# A minibinder at the surface of a bacterial CENP-V/GFA protein

The starting design is a helical minibinder of 72 residues that rests mainly on its first helix, supported by the following loop and second helix. Its target is a bacterial CENP-V/GFA domain-containing protein.

Target sequence: MKPSILPMTGKCRCGEVRFQITQSPLMTAACHCTGCQRMSGSAYSLTAMIPVDGFYVIEGDTVVGGLRGPQLHHNFCPSCMTWMFTRIEGVHTFVNVRPTLLEDANWFSPFIETMTVEKLDWATTPAKHSFQGFPAMDEMPDLIAEYAASS

Starting design: QSVAESRKELRKLLFYLRFAMGQGMDARDLEYIIGPDAELMMQDPEAFLKKYAKENGLNVTDEDIKEVIKSV

Predicted structure:
Amino acid sequence: MKPSILPMTGKCRCGEVRFQITQSPLMTAACHCTGCQRMSGSAYSLTAMIPVDGFYVIEGDTVVGGLRGPQLHHNFCPSCMTWMFTRIEGVHTFVNVRPTLLEDANWFSPFIETMTVEKLDWATTPAKHSFQGFPAMDEMPDLIAEYAASS
Amino acid sequence: QSVAESRKELRKLLFYLRFAMGQGMDARDLEYIIGPDAELMMQDPEAFLKKYAKENGLNVTDEDIKEVIKSV
């Protein structure tokens, strides 16, 4: 459930934007909420939560889109409009990366799934932990630690 | 509750909400998690944290809140 080789490169659909991860995720997730469905055009969004010091755009430029509010920077390729990663203004801890854009995505599996209250009836994931909403705030450190200890 | 404990609580809250928002949630989805102040959190996290701190009796100043926002 973690990248077997680092660094690992990812790219948008057209290849004009390339990025690199150099660290394993802090967490992996699928979110079923209707915002995530619309944002992804899919049953859910998929996230690898990468430490900010482990993520780099190495080629090309991005544009911000999909925005609901001033702090969310969802980054897209300006040519093919692939949603690649999300930064939050002022956050110096993590970047939320779309894991299927990595050159090898077969390692990825959501460890948690969130907002199942809004899931499509047919949509399932192999997530170890499932939440109708979101984990309780005091639960999150233990989930992060459990993920870190998993292989 | 000490200032340090109150600042730690706000940092944990921000980390948590920002991770949720970064998955692709909008204010309506976030409302399921934190109630009617979700739009405020999306638009103005400083105002949201001030309201949260007041409602929960946290021992923080406006400057503490600004520092917390920069640190998460």
């Amino acid at each position: 459930m973690k990248p077997s080789i680092l660094p690992m490169t990812g790219k948008c659909r057209c290849g004009e934007v390339r990025f690199q991860i150099t660290q394993s995720p802090l967490m992996t997730a699928a979110c079923h909420c209707t915002g995530c469905q619309r944002m992804s055009g899919s049953a859910y969004s998929l996230t690898a939560m990468i430490p900010v010091d482990g993520f780099y755009v190495i080629e090309g430029d991005t544009v911000v889109g999909g925005l609901r509010g001033p702090q969310l920077h969802h980054n897209f390729c300006p040519s093919c409009m692939t949603w690649m990663f999300t930064r939050i203004e002022g956050v110096h801890t993590f970047v939320n990366v779309r894991p299927t854009l990595l050159e090898d995505a077969n390692w990825f599996s959501p460890f948690i799934e969130t907002m199942t209250v809004e899931k499509l009836d047919w949509a399932t994931t192999p997530a170890k932990h499932s939440f109708q909403g979101f984990p309780a705030m005091d639960e999150m450190p233990d989930l992060i630690a459990e993920y870190a200890a998993s292989s | 509750q000490s200032v340090a404990e109150s600042r730690k609580e706000l940092r944990k809250l921000l980390f948590y909400l920002r991770f949720a928002m970064g998955q692709g949630m909008d204010a309506r989805d976030l409302e399921y998690i934190i109630g009617p102040d979700a739009e405020l959190m999306m638009q103005d996290p400083e105002a949201f944290l001030k309201k949260y701190a007041k409602e929960n009796g946290l021992n923080v100043t406006d400057e503490d809140i600004k520092e917390v926002i920069k640190s998460v």

Binder Phe15 and Phe19 lie against target Met49 and Phe94, while binder Tyr16, Ala20, Met25 and Ile33 gather around target Phe134. The backbones of binder Gly22 and Gln23 hydrogen-bond to target Asn96 and Ser45, and the binder's terminal Val72 pairs with the backbone of target His92.

All structures and binding outcomes here are computed rather than measured. Each variant is compared with the parent sequence, meaning the best design so far.

## The first helix and its supporting helices

The binder bearing Gln23→Met + Asp29→Ser + Tyr32→Lys is predicted to engage the target less tightly than the parent sequence does. Met23 adds packing on target Thr47 and Phe134, and Lys32 forms a salt bridge with target Glu118. However, Ser29 lacks the aspartate's hydrogen bond to the target's Gly35 backbone, and Lys32 gives up the ring's contacts with target Val117 and Gly133. No single swap can be blamed.

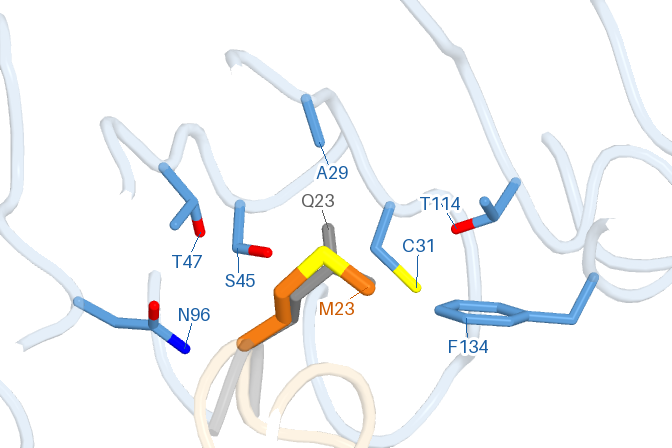
Gln23→Met near target Cys31, Thr47 and Phe134, with the old side chain gray, the new one orange and target residues blue. Throughout, dashed lines are the polar contacts of just the one model drawn; some don't hold up in repeat predictions, and the text doesn't count them.

For the Glu39→Leu variant, the modelled interface binds worse. Neither side chain holds a steady target contact from the third helix. Binder Met25 slips off target Cys31, but the contacts do not explain why.

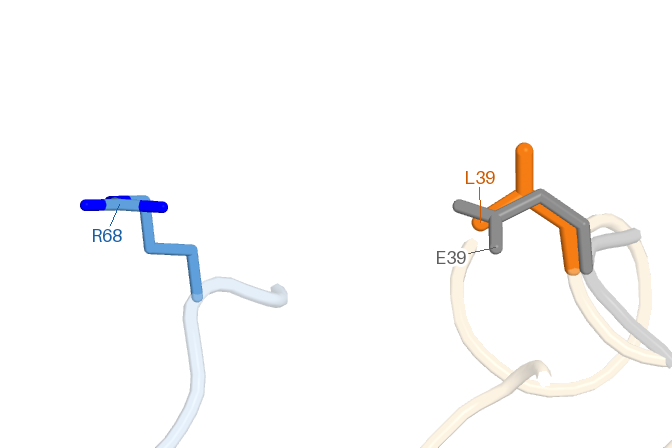
Glu39→Leu, shown with target Arg68.

Checked in silico, Ala20→Leu looks like a large downgrade. Leucine touches target Phe134 as alanine does, but binder Tyr16 and Phe19 lose that ring, and binder Met21 leaves target Gln71. The extra bulk probably crowds its neighbors away.

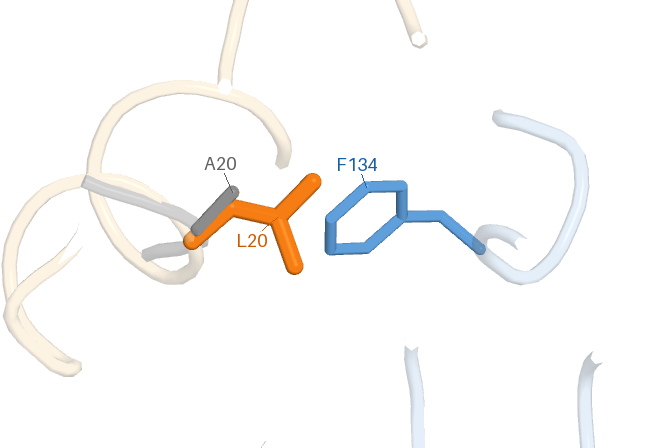
Ala20→Leu beside target Phe134.

Gly22→Ser is a large predicted loss for binding. Glycine meets target Asn96 through its backbone; serine also hydrogen-bonds to Asn96 and adds packing on target Thr86 and Ile88. Glycine may allow a close fit that a side chain alters.

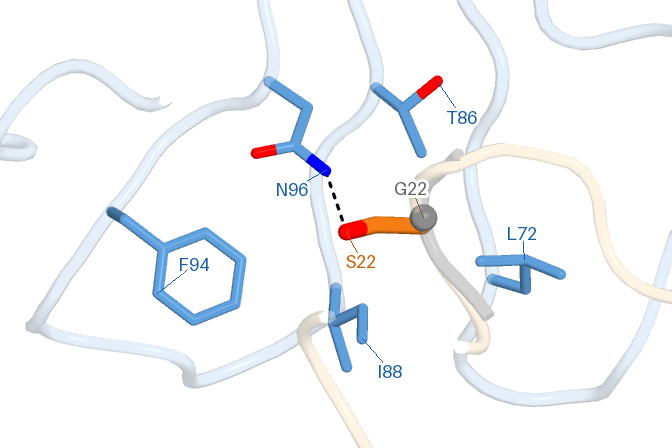
Gly22→Ser among target Thr86, Ile88 and Asn96.

Grafting Lys12→Gln onto the parent sequence improves its predicted grip. Lysine only grazes target Met137, whereas glutamine settles against it, and binder Arg18 gains a hydrogen bond to target Gln71. A neutral side chain may suit the greasy methionine better. The swap is carried forward.

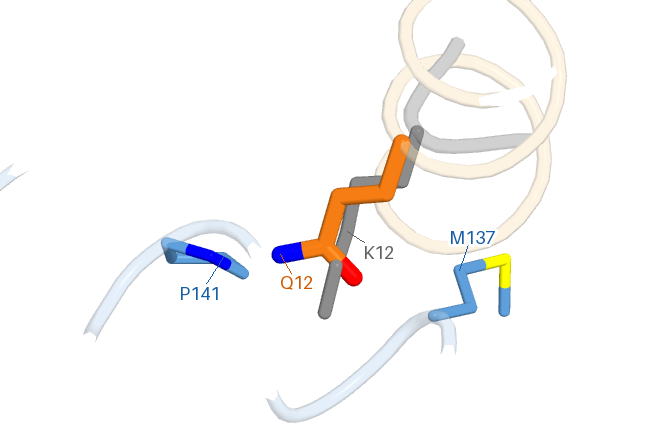
Lys12→Gln near target Met137 and Pro141.

## Around target Cys31, Asn96 and Phe134

The binder bearing Glu9→Ser + Gln23→Leu + Tyr32→His is expected to engage the target far less tightly. Ser9 loses a marginal contact with target Met137, Leu23 adds target Thr47 and Phe134, and His32 retains only target Met115. Binder Phe19 also loses its packing and backbone hydrogen bond with target Asn96, and the Arg18 bond to target Gln71 disappears. The swaps' effects cannot be separated.

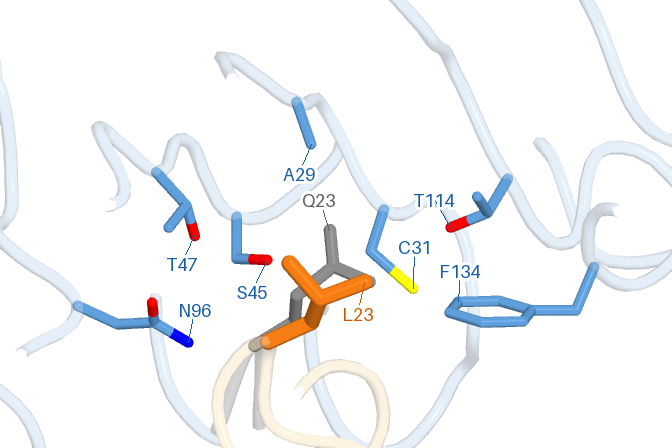
Gln23→Leu near target Cys31, Thr47 and Phe134.

With Met25→Phe, the computed interface binds much worse. The ring keeps target Cys31, Met115 and Phe134 but misses Cys33. Hydrogen bonds vanish between binder Phe19 and target Asn96, binder Gly22 and target Arg98, and binder Asp29 and target Gly35. A rigid ring may fit this loop less readily than flexible methionine.

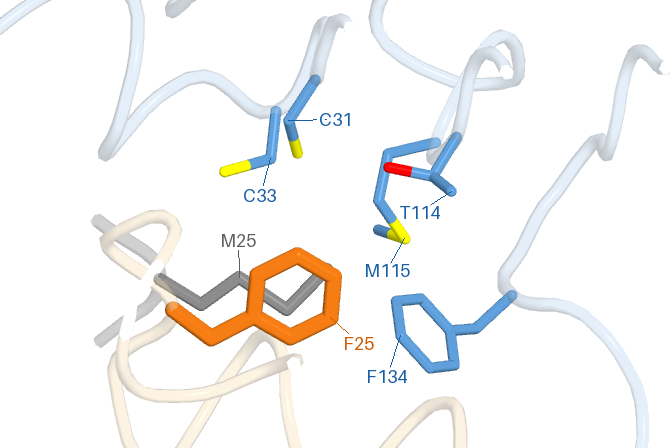
Met25→Phe among target Cys31, Cys33, Met115 and Phe134.

Modelled on the current parent sequence, Ala20→Leu again looks like a large downgrade. Leucine still touches target Phe134, while binder Phe19 loses it and binder Met25 leaves target Cys31 and Cys33. The repeated disturbance supports the crowding explanation.

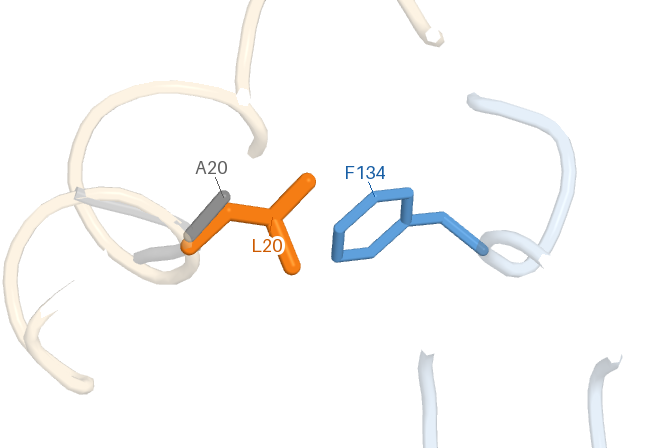
Ala20→Leu next to target Phe134.

Gln23→His is a predicted loss for binding. Histidine preserves the contacts with target Cys31 and Ser45, adds packing on Thr47 and Phe134, and hydrogen-bonds to Thr47. These additions leave the result unexplained.

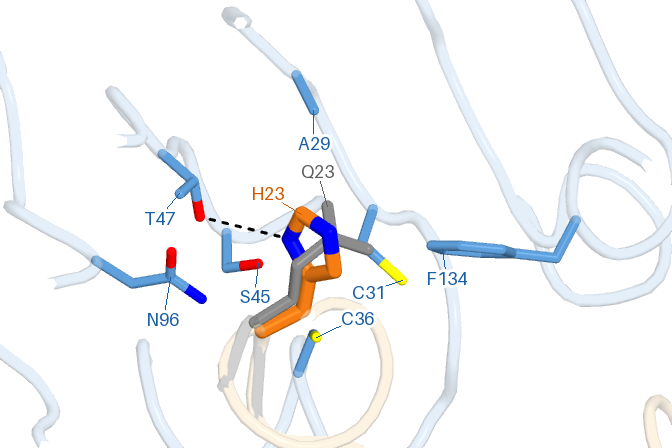
Gln23→His with target Cys31, Ser45, Thr47 and Phe134.

Putting Phe19→Arg into the parent sequence greatly loosens its predicted grip. Phenylalanine sits among target Met27, Met49, Asn96, Phe134 and Met140; with arginine, the model finds no reliable placement for the binder. Burying a charge in this largely hydrophobic pocket is probably too costly.

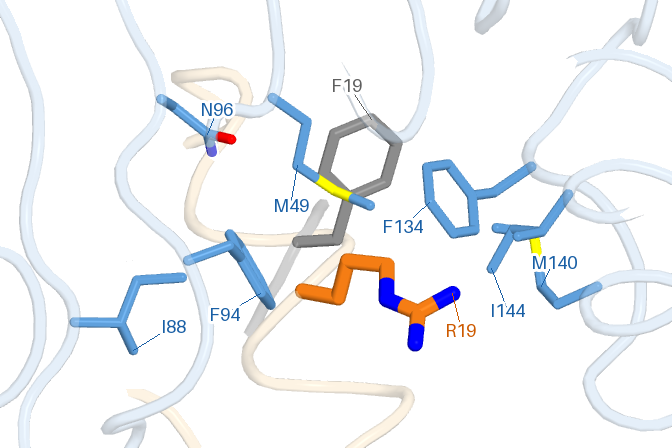
Phe19→Arg with target Met49, Asn96, Phe134 and Met140.

The binder bearing Gln23→Leu alone is predicted to engage the target less tightly. Leucine adds target Thr47 and Phe134, but binder Phe19 and Gly22 lose backbone hydrogen bonds to target Asn96 and Arg98, and binder Met25 leaves target Cys33. The branched side chain may shift the end of the helix.

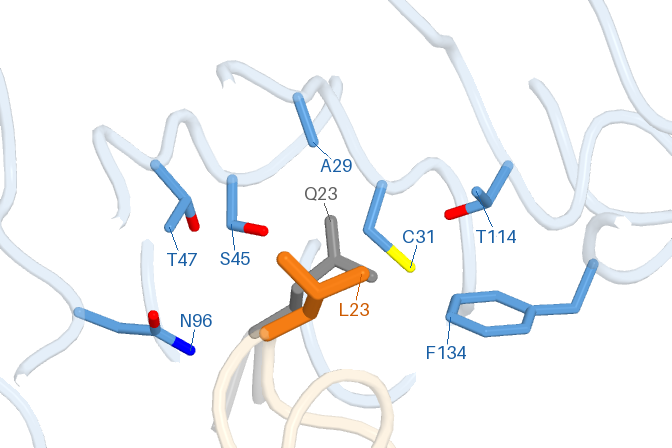
Gln23→Leu among target Cys31, Ser45, Thr47 and Phe134.

## The two flanks of the first helix

For Arg18→Tyr + Gln23→Met + Tyr32→Lys, the modelled interface binds better. Tyr18 keeps target Ile88 and Val91 and, in this model, trades the Gln71 hydrogen bond for packing on Phe94. Met23 adds target Phe134, and Lys32 pairs with target Glu118. The latter two swaps fared worse alongside Asp29→Ser, so Tyr18 or the retained Asp29 may matter, although neither is isolated and Gln12 is now present too. All three swaps are carried forward.

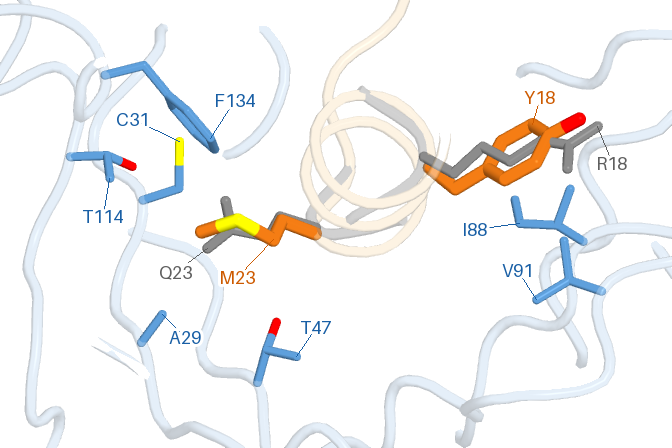
Gln23→Met and Arg18→Tyr with target Cys31, Ile88, Val91 and Phe134.

In silico, Tyr18→His + Gly22→Ala + Arg28→Lys looks like a major downgrade. His18 keeps the tyrosine's packing partners, and position 28 has no steady contact either way. Ala22 touches target Thr86, Ile88 and Asn96 but lacks glycine's backbone hydrogen bonds to Asn96 and Arg98; binder Phe19 loses its Asn96 bond too. Given the serine result, Ala22 is a plausible but unproven cause.

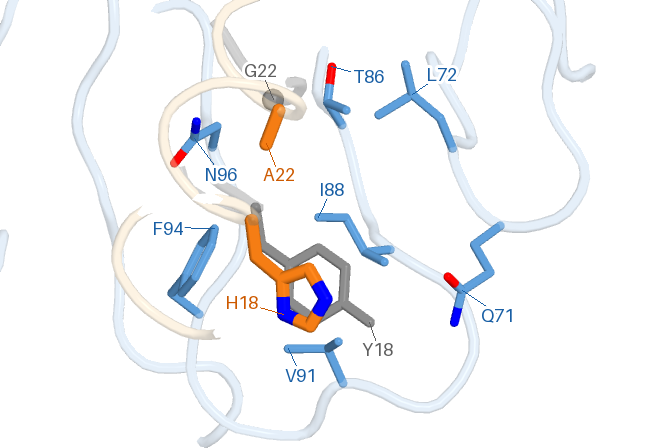
Gly22→Ala and Tyr18→His near target Thr86, Ile88, Val91 and Asn96.

Tyr16→Met is a predicted gain for binding. Methionine keeps target Phe134, Met137 and Met140 while giving up Ala136 and the hydrogen bond to the Pro135 backbone. Binder Gln12 now packs against target Met137 and Pro141, and binder Tyr18 against target Gln71. A flexible hydrophobic chain may let the helix settle better. The swap joins the parent sequence.

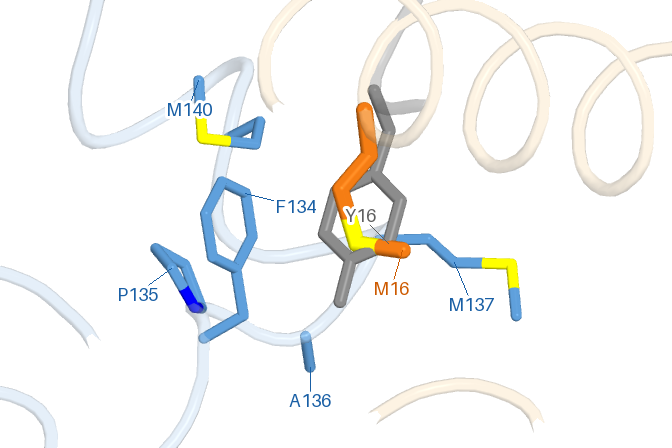
Tyr16→Met beside target Phe134, Pro135, Met137 and Met140.

## The C-terminus and the rest of the interface

Grafting Val72→Leu onto the parent sequence leaves its predicted grip about the same. Both residues touch target Val91 and hydrogen-bond through the backbone to His92 and Thr93, an arrangement that presumably depends little on the side chain. Valine stays.

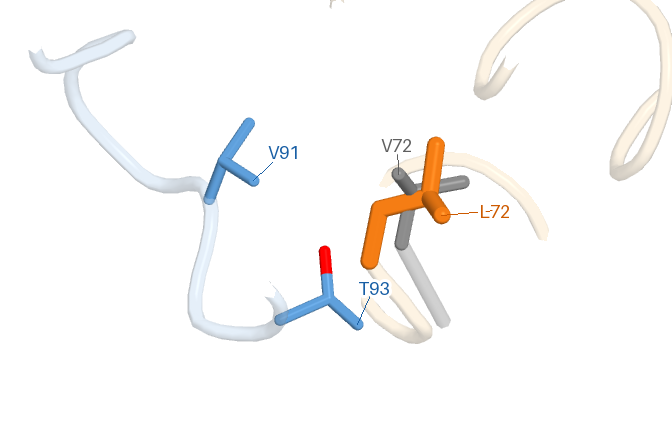
Val72→Leu near target Val91 and Thr93.

The binder bearing Gly22→Tyr is expected to engage the target less tightly. Tyrosine retains the backbone hydrogen bonds, packs against target residues including Met49, Ile88 and Phe94, and hydrogen-bonds to the Phe94 backbone. Meanwhile, binder Phe15 leaves target Met49 and binder Tyr18 leaves target Gln71. The penalty is milder than serine's, so size alone is no explanation; the new packing may partly repay a disturbed fit.

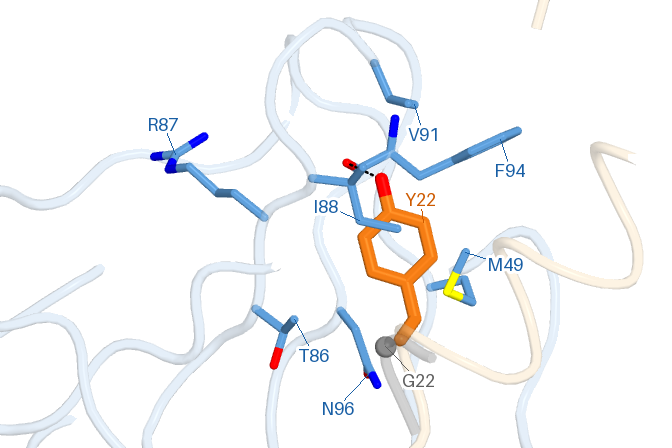
Gly22→Tyr among target Met49, Thr86, Ile88, Phe94 and Asn96.

With Met25→Phe on this parent sequence, the computed interface binds worse, though less sharply than before. The ring now reaches target Cys33 as well as Cys31, Met115 and Phe134, but binder Tyr18 and Val72 lose packing on target Gln71 and Val91. In both variants, the stiffer side chain seems to unsettle contacts elsewhere.

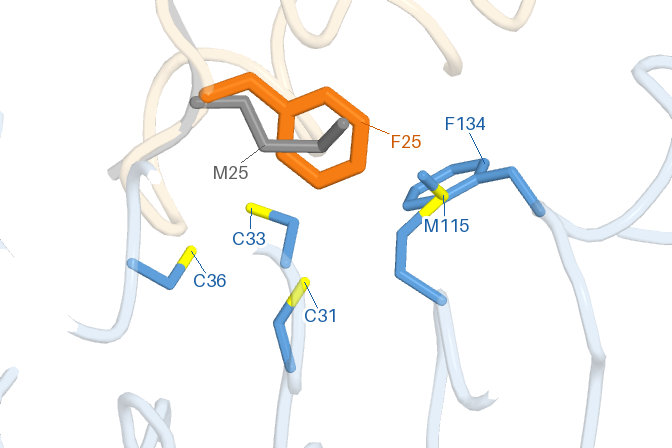
Met25→Phe with target Cys31, Cys33, Met115 and Phe134.

Checked computationally, Phe15→Met looks like a wash. Methionine keeps target Phe94 and exchanges Met49 and Ile144 for Thr93, while binder Tyr18 gains packing on target Phe94. The trade appears roughly even, and phenylalanine stays.

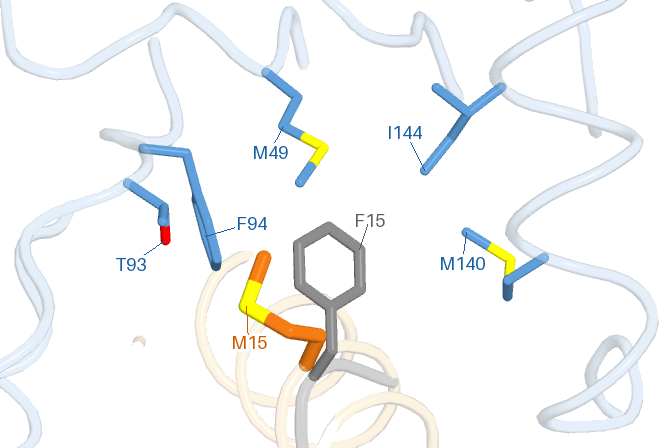
Phe15→Met near target Met49, Thr93, Phe94 and Ile144.

Arg28→Tyr is a predicted non-event for binding. Neither side chain holds a steady target contact. Binder Gly24 and Asp29 gain hydrogen bonds to target Cys36 and Thr34, respectively, while binder Tyr18 loses packing on target Gln71. Arginine is retained.

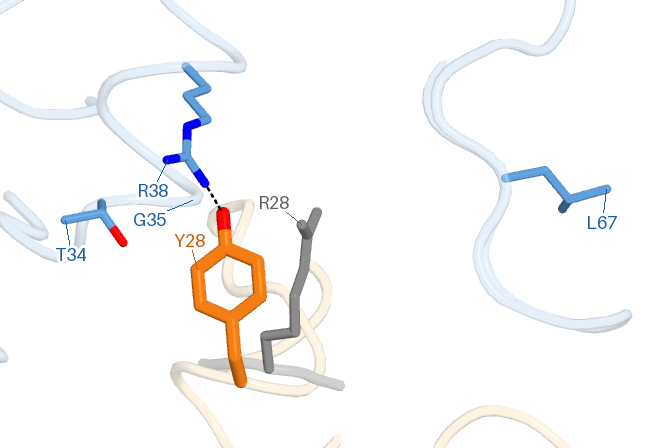
Arg28→Tyr near target Thr34, Gly35, Arg38 and Leu67.

## The assembled interface

The best design carries Lys12→Gln + Tyr16→Met + Arg18→Tyr + Gln23→Met + Tyr32→Lys. It is predicted to bind far better than the starting design, with a confidently modelled interface.

Final design: QSVAESRKELRQLLFMLYFAMGMGMDARDLEKIIGPDAELMMQDPEAFLKKYAKENGLNVTDEDIKEVIKSV

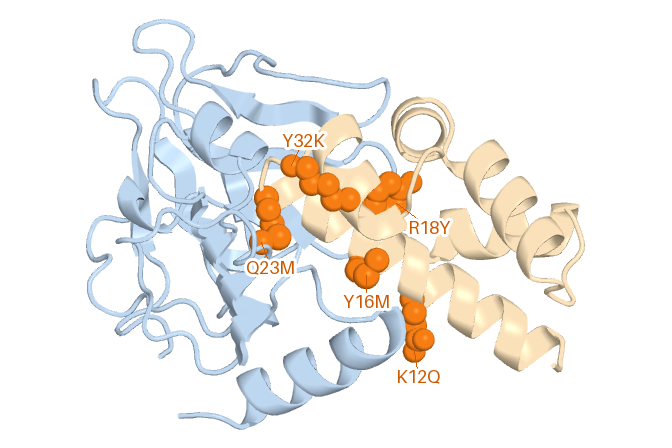
The whole final complex, with the target pale blue, the binder pale orange and side chains that differ from the start as orange spheres.

The predictions favor a hydrophobic first helix anchored by binder Phe19 in the pocket formed by target Met27, Met49, Phe94 and Met140. They prefer flexible methionine at binder positions 16 and 25 around target Phe134, and neutral Gln12 beside target Met137. Small residues matter too: Ala20 leaves room around target Phe134, and Gly22 offers its backbone to target Asn96 and Arg98.

Binder Tyr18 against target Ile88 and Val91, Met23 against target Cys31, and Lys32 paired with target Glu118 are favored as a set, with Asp29 still bonded to target Gly35. Binder positions 15, 28 and 72 tolerate the single swaps tried there.

The models argue against arginine at binder position 19, leucine at 20 or 39, leucine or histidine at 23, phenylalanine at 25, and replacing Gly22. On this target, extra contacts alone are a poor guide, and the predictions generally favor side chains that fit while preserving the backbone hydrogen bonds at the end of the first helix.